Reshaping a nanobody against a GIY-YIG domain-containing protein

The nanobody covers a mixed surface on its target, a GIY-YIG domain-containing protein: one face of a helix, part of a neighbouring strand, and loops near both ends of the chain. The structures and effects described here all come from a structure prediction model, with no binding measured.

Target sequence: MKGSYVLIIEMDREMEIEVGRLGPIIFKKGYYLYVGSAMNGLEARISRHLSKDKKMRWHVDYILGIGKIVDIYIKPHERVECLIAEKLSRIFDSIPKFGSSDCKCRSHLFYSRNLKQAKDTLSSLGLMRGMFLNR

Starting nanobody: QVQLVESGGRLVQTGGSLRLSCAASGDFEVKVGAGWFRQAPGKEREFVAAIMIFVSLLYYADSVAGRFTISRDNAKNTVALQMNSLKPEDTAIYYCAAWFKNDPVGAGQYWGQGTQVTVSS

Predicted starting complex, target first:
């Protein structure tokens, strides 16, 4: 199934991380919203993000090494990652140039200190929240 | 060639329940994921529910959350949609979709022909 997605990544403490060519970035305690699309399929892409056994290839891989995915939202069939990123940029602070090398958006990574606000915002954009089967 | 066949669509009364089933033909198994979509007359096809098997995630459209349950039976190689508390607005043709990791024809995603569900007042 193709589509767009948003990961909610929890940081349990502030940490400085070297993010490839972006250099050192300080990630605050709280929640990060990462926007992406899955041209080769949502399940394969999400499975890779959840895997701990992967080589570092994308900016998001670095924050996922120390953060925890707590929710995964999807928009099936629609390639709307840049539209989602634009809308999130009006509400949340962003990490400049993160995950946006092929996009005119400023960033695909956003910060929220409030998990409820992050969830409510994603739902208001028409994204669907995942439910883990074995939880 | 992979073929998906939906079954179980029929006329039911408001408040009733119905179970749809989707089977894959041949030697192929649904290994990556499956889902249900529906199309009412004069409307675009809309997402209903999906199961992402490798990551054990379920997704439901808000309009059906709490009323519908998607499930998989690996022994029968089938995916089911249990529909409870049915409403007239659930009236539609319901389509099964599936996707495979090692796609035998490179299509990425497969569709069934659909099964009609009608919910009367």
């Amino acid at each position: 199934m193709k589509g767009s997605y948003v990961l909610i990544i929890e940081m349990d403490r502030e940490m400085e991380i070297e993010v490839g060519r972006l250099g050192p970035i300080i990630f605050k305690k709280g929640y990060y919203l990462y926007v992406g699309s899955a041209m080769n399929g949502l399940e394969a892409r999400i499975s890779r993000h959840l895997s701990k056994d992967k080589k570092m290839r994308w900016h998001v891989d670095y924050i996922l090494g120390i953060g925890k995915i707590v929710d995964i939202y999807i928009k099936p069939h629609e390639r709307v990652e840049c539209l989602i990123a634009e809308k999130l940029s009006r509400i949340f602070d962003s990490i400049p140039k993160f995950g946006s090398s092929d996009c005119k958006c400023r960033s695909h990574l956003f910060y929220s200190r409030n998990l409820k606000q992050a969830k409510d915002t994603l739902s208001s954009l028409g994204l669907m929240r995942g439910m883990f089967l074995n939880r | 060639q992979v073929q998906l066949v939906e079954s179980g669509g029929r006329l039911v009364q408001t408040g009733g329940s119905l179970r749809l089933s989707c089977a894959a033909s041949g030697d192929f198994e649904v290994k990556v994921g499956a889902g249900w979509f529906r199309q009412a007359p004069g409307k675009e096809r809309e997402f209903v529910a999906a199961i992402m098997i490798f990551v054990s995630l379920l997704y439901y459209a808000d309009s059906v959350a709490g009323r519908f349950t998607i499930s998989r039976d690996n022994a029968k190689n089938t995916v089911a949609l249990q529909m409870n508390s049915l409403k007239p607005e659930d009236t539609a043709i319901y389509y099964c979709a599936a996707w495979f990791k090692n796609d035998p024809v490179g299509a990425g995603q497969y569709w069934g022909q659909g099964t009609q569900v009608t919910v009367s007042s």

Residues are numbered sequentially along each chain, without an antibody numbering scheme. At the start, the binder's CDR2 loop meets the target helix at L42, E43, I46, S47 and L50, and runs alongside the target's C-terminal loop, M128 to L133. Binder framework residues F37, F47 and Y60 also touch the target, as does W99 in CDR3. Each step makes one or two substitutions in the template, the best design so far, and is compared with it.

Step 1. The substitutions are S56L in CDR2 and G106S in CDR3. Binder S56 forms a backbone hydrogen bond with target L133, while G106 has no lasting contact. Computed binding goes up, and this variant becomes the template. L56 keeps the bond and lays its side chain against L133, whereas S106 finds no steady partner. The added nonpolar contact is a plausible cause, though the two substitutions are not separated.

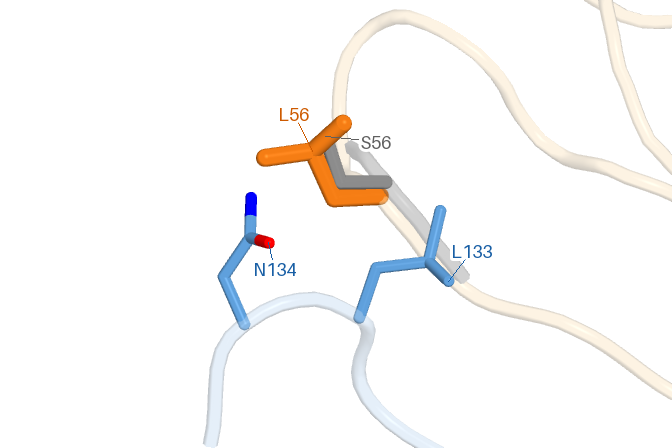
S56L beside target L133 and N134, with the old side chain gray, the new one orange and target residues blue. Each close-up shows one of several predicted models, with close polar atoms joined by dashes; the text goes by what most predictions agree on, which may be fewer bonds.

Step 2. A50R and Y59R put two arginines into CDR2. Binder A50 only grazes target M1, but Y59 hydrogen-bonds to the backbone of target I72 and rests against I74, M128, R129 and G130. The pair is predicted to weaken binding greatly and is dropped. The model finds no reliable placement for the binder. Charged groups probably suit this largely nonpolar patch poorly, although either substitution could be responsible.

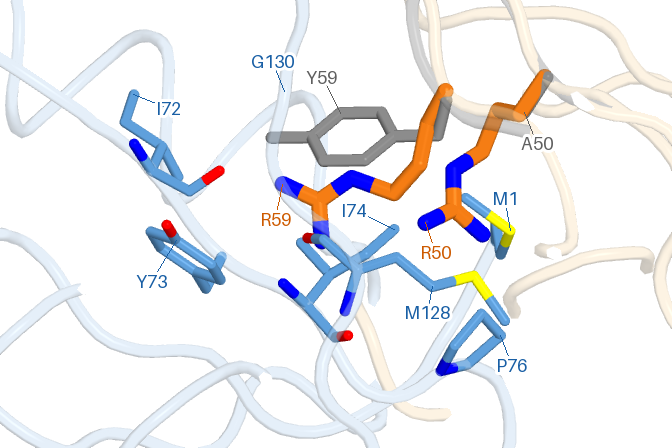
Y59R and A50R, laid onto the template's pose, near target M1, I72, I74, M128 and G130.

Step 3. V55I enlarges a CDR2 valine that sits against target helix residues I46, S47 and L50. Computed binding goes down, so valine stays. Isoleucine touches the same residues, leaving the loss unexplained by contacts; there may be little room for an extra carbon.

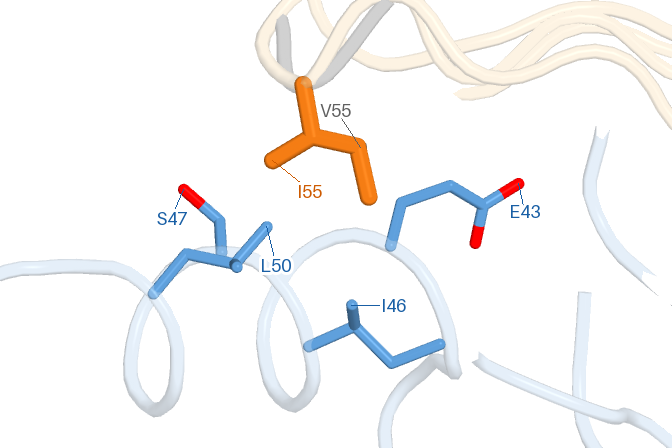
V55I against target E43, I46, S47 and L50.

Step 4. L56Q comes with V105S in CDR3. Binder L56 holds target L133 through both backbone and side chain, and V105 has no steady partner. The combination is computed to be favorable, and both substitutions enter the template. Q56 preserves the L133 contacts and adds a hydrogen bond to target N134, while S105 brushes target N40. Glutamine may help by combining a nonpolar stem with a polar tip, but S105 could also contribute.

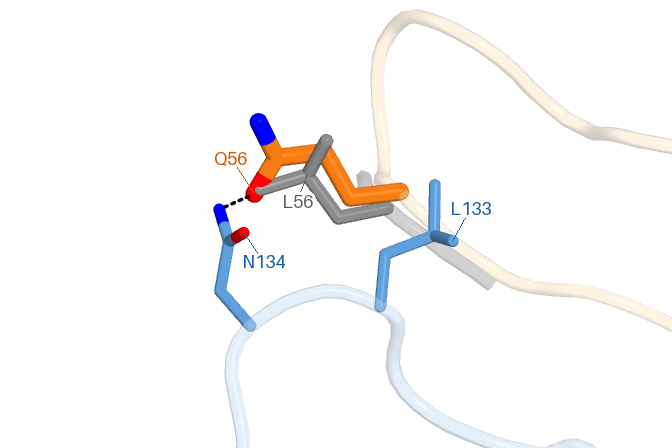
L56Q next to target L133 and N134.

Step 5. Q56E and Y59E bring negative charge to CDR2. Binder Q56 engages target L133 and N134, and Y59 bridges the target's strand and C-terminal loop. Computed binding goes down sharply, and the template stands. No dependable pose emerges. Trading an aromatic ring for a carboxylate beside target I74 and M128 seems costly, though E56 may share the blame.

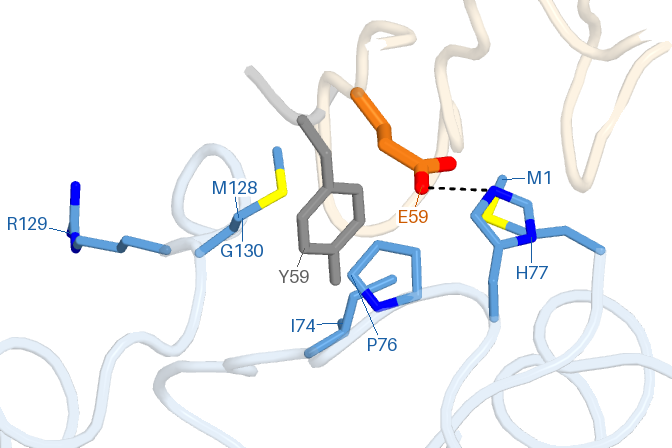
Y59E among target I74, P76, M128, R129 and G130.

Step 6. F54G and L57V shrink two CDR2 residues. Binder F54 leans on target S47, and L57 lies against target G130 and F132. This change is computed to be strongly unfavorable and is not kept. The binder can no longer be placed with confidence. Glycine may loosen the loop, or valine may fall short of the surface that leucine reaches.

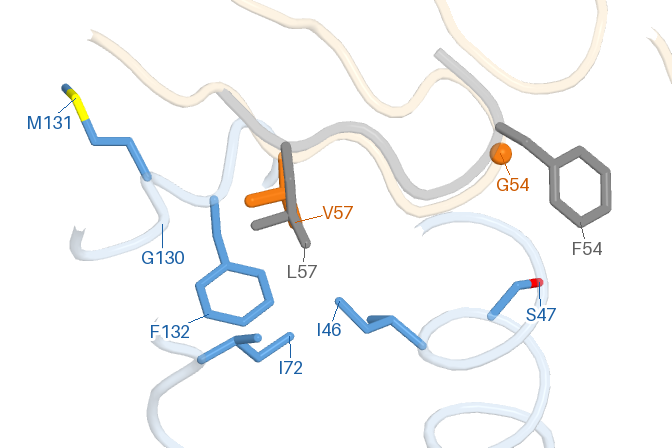
L57V and F54G with target I46, S47, I72, G130 and F132.

Step 7. F54Y adds a hydroxyl to the ring beside target S47. L58N replaces a CDR2 leucine that pairs its backbone with target M131 and rests its side chain on L133. Together they are predicted to weaken binding severely, and neither is retained. The resulting pose is uncertain. Polar asparagine may be a poor neighbour for L133, but its effect is not isolated.

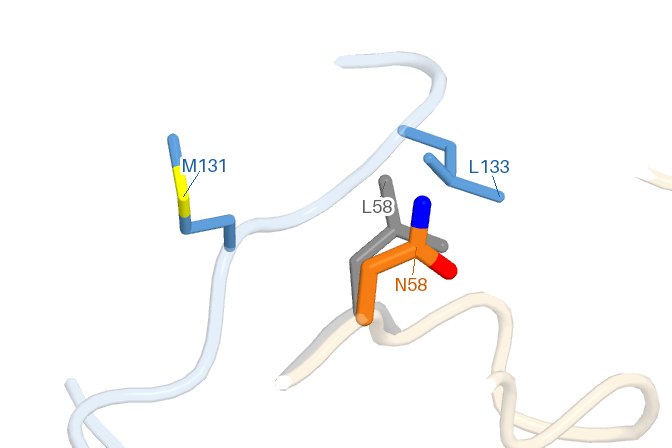
L58N beside target M131 and L133.

Step 8. I51E and L57S both fall in CDR2. Binder I51 hardly reaches target L133, while L57 covers target G130 and F132. Computed binding goes down steeply, leaving the template unchanged. E51 still just grazes L133, and S57 only skims target M131, F132 and L133. Binder F54 and V55 also lose target S47, and V55 loses L50, which suggests that the disturbance spreads along the loop.

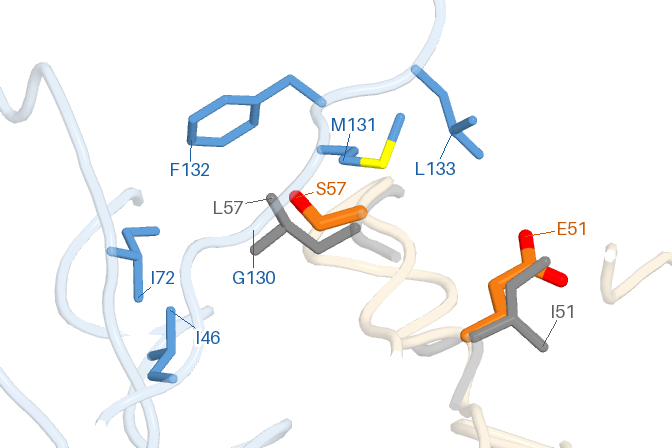
L57S and I51E near target I46, I72 and G130 through L133.

Step 9. F54R alone replaces the ring that leans on target S47. Computed binding is essentially unchanged, and the template keeps phenylalanine. R54 makes only glancing contact with target E43 and S47. The ring therefore appears dispensable, which casts more suspicion on L58N in step 7.

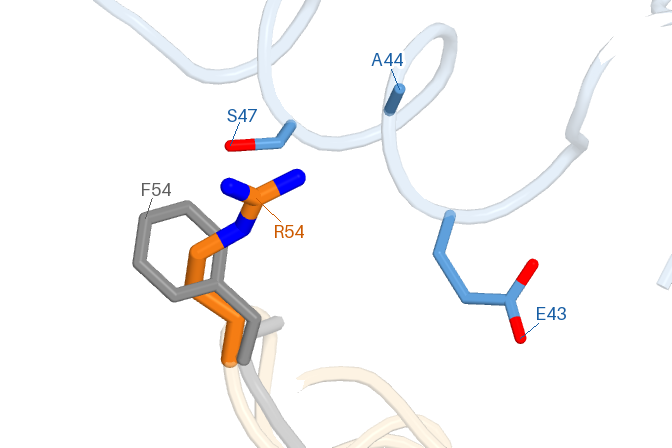
F54R beside target E43, A44 and S47.

Step 10. L58F and S105W introduce aromatic side chains. Binder L58 contacts target M131 and L133, and S105 lightly touches target N40. The pair is computed to be highly unfavorable and is discarded. The model cannot settle on a bound arrangement. Either ring might be too bulky for its site.

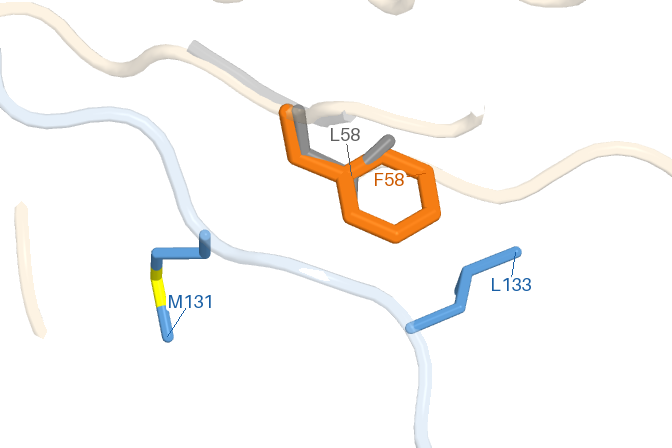
L58F with target M131 and L133.

Step 11. L57N swaps the leucine on target G130 and F132 for a polar residue of similar size. This single substitution is predicted to weaken binding greatly, so leucine remains. N57 merely brushes target I72 and G130 through L133. Binder V55 loses target S47, and binder Q56 loses its hydrogen bond to N134. The nonpolar bulk of L57 probably seats CDR2 so that its neighbours can reach their partners, a reading consistent with steps 6 and 8.

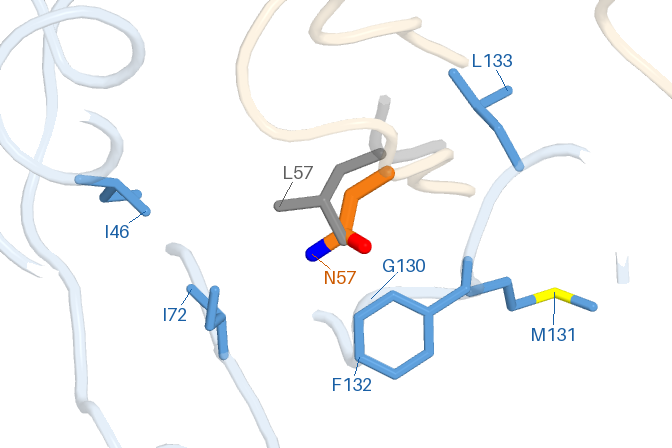
L57N among target I46, I72 and G130 through L133.

Step 12. L58S is paired with S106Y. Binder L58 lies along target M131 and L133, and in the current template S106 shares a backbone hydrogen bond with target N40. Computed binding goes down by a wide margin, and the variant is set aside. There is no trustworthy pose to inspect. Serine may give up the contact with L133, or tyrosine may crowd the region around N40.

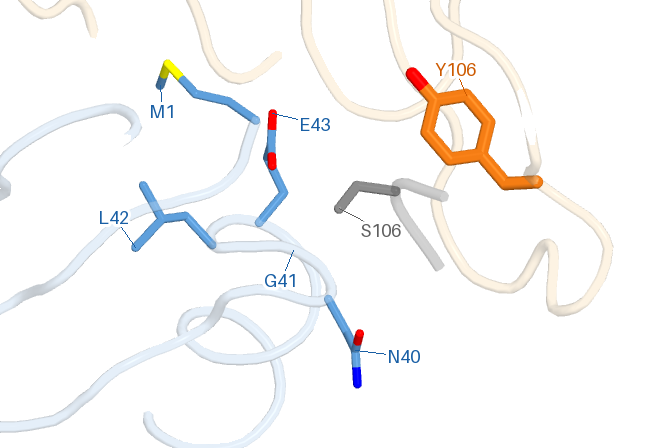
S106Y, laid onto the template's pose, near target M1 and N40 through E43.

Step 13. L58V shortens the side chain resting on target L133, at the residue whose backbone pairs with M131. Computed binding holds about level, and L58 stays in the template. V58 preserves the backbone bond and touches both M131 and L133. A moderately sized aliphatic side chain seems sufficient here.

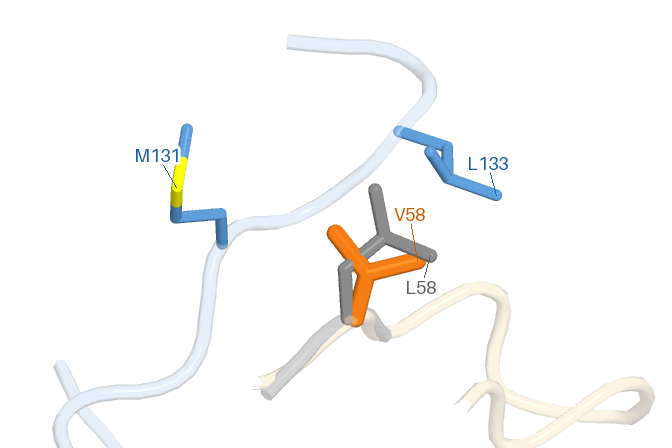
L58V alongside target M131 and L133.

Step 14. Q56G removes the side chain that meets target L133 and N134, and W99T replaces the CDR3 tryptophan lying on target M1. The result is computed to be unfavorable and is not carried forward. G56 retains only the backbone bond to L133, and T99 scarcely reaches M1. Binder L57 gains contact with target I72, apparently too little to offset the loss at one or both sites.

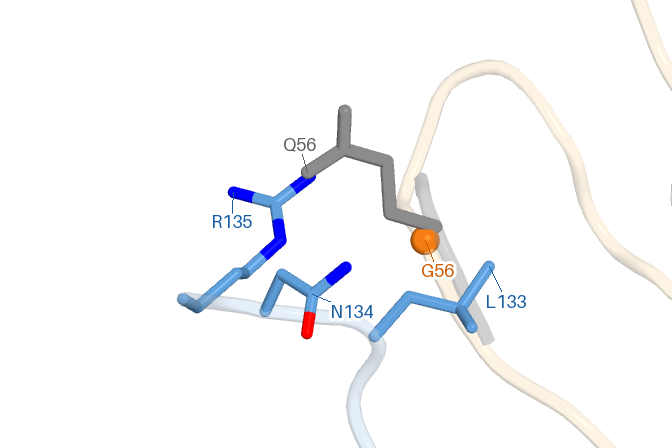
Q56G near target L133, N134 and R135.

Step 15. P104I changes a CDR3 proline that just grazes target A44. Computed binding goes down sharply, so proline is retained. I104 lightly touches target N40 and A44, a difference that does not explain so large an effect. Proline restricts the backbone and may hold CDR3 in a useful shape.

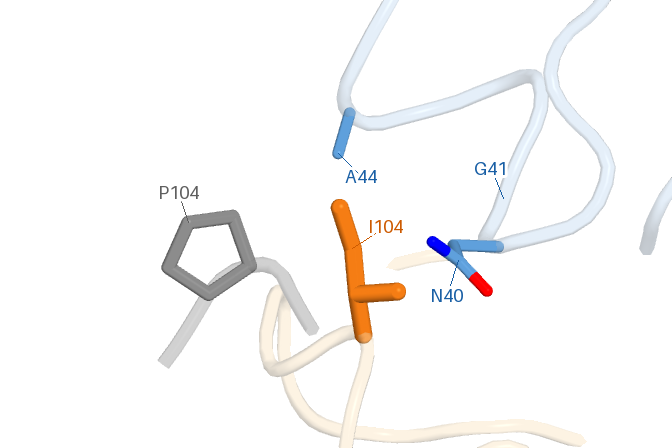
P104I near target N40, G41 and A44, with the template laid onto the variant's pose.

Step 16. V55H and L58K alter both sides of CDR2. Binder V55 meets target I46, S47 and L50, while L58 meets target M131 and L133. A large weakening of binding is predicted, and the template is kept. The binder's position becomes uncertain. Both substitutions put larger, polar groups against mostly nonpolar surfaces, and either could account for the loss.

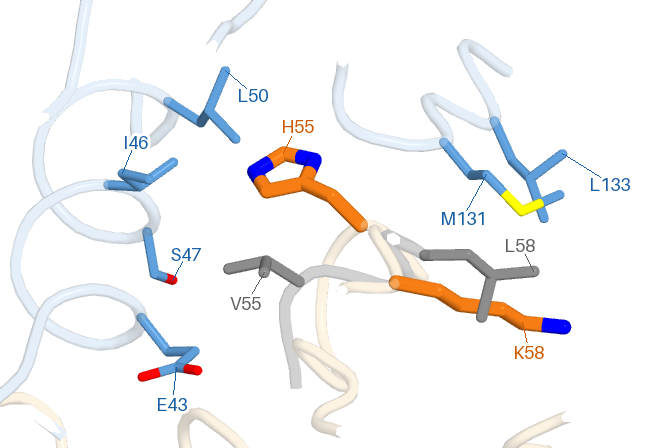
V55H and L58K with target I46, S47, L50, M131 and L133.

Step 17. I51S places a small polar residue where the binder's isoleucine only skims target L133. It is predicted to strengthen binding and joins the template. S51 has no steady target contact, and binder F54 loses its contact with target S47, so the contacts do not explain the gain. A smaller side chain may let CDR2 settle differently.

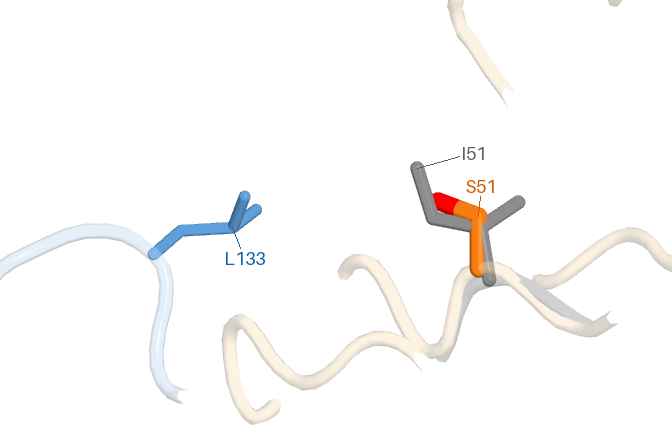
I51S beside target L133.

The best design overall is the template after step 17, carrying I51S, S56Q, V105S and G106S. Its computed binding is far better than that of the starting nanobody, and its interface is predicted with moderate confidence.

Final nanobody: QVQLVESGGRLVQTGGSLRLSCAASGDFEVKVGAGWFRQAPGKEREFVAASMIFVQLLYYADSVAGRFTISRDNAKNTVALQMNSLKPEDTAIYYCAAWFKNDPSSAGQYWGQGTQVTVSS

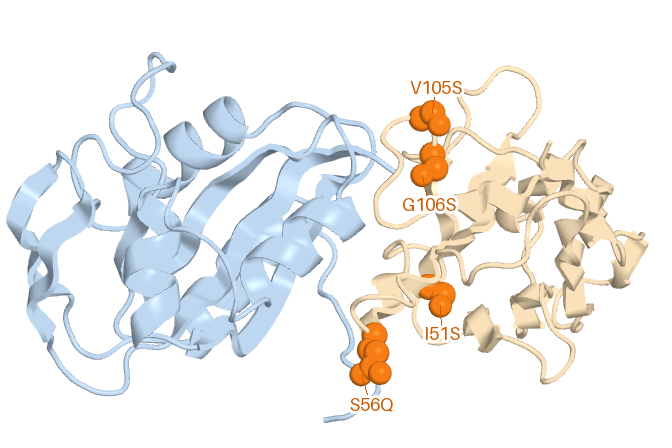
The final complex, with the target pale blue, the binder pale orange and side chains that differ from the start as orange spheres.

The predictions favor a binder whose CDR2 spans the target's helix and C-terminal loop. On the helix, binder M52 and V55 supply nonpolar contact, while the backbone of binder residues 53 to 55 hydrogen-bonds to target E43. Along the loop, binder positions 56 and 58 pair their backbones with target L133 and M131, L57 covers target G130 and F132, and Y59 links the loop to the strand. Binder F37, F47, Y60 and W99 add aromatic contacts, with W99 also hydrogen-bonding to target E43.

The clearest predicted preferences, from single substitutions in the binder, are valine at 55, leucine at 57, proline at 104 and serine at 51. Position 58 accepts leucine or valine, and 54 tolerates arginine. Support for tyrosine at 59, tryptophan at 99, glutamine at 56 and serine at 105 and 106 comes only from paired substitutions, and Q56 keeps just its backbone bond in the final model. The predictions argue against polar or charged replacements at 55, 57, 58 and 59, most directly at 57, and against extra bulk at 55 and possibly 58.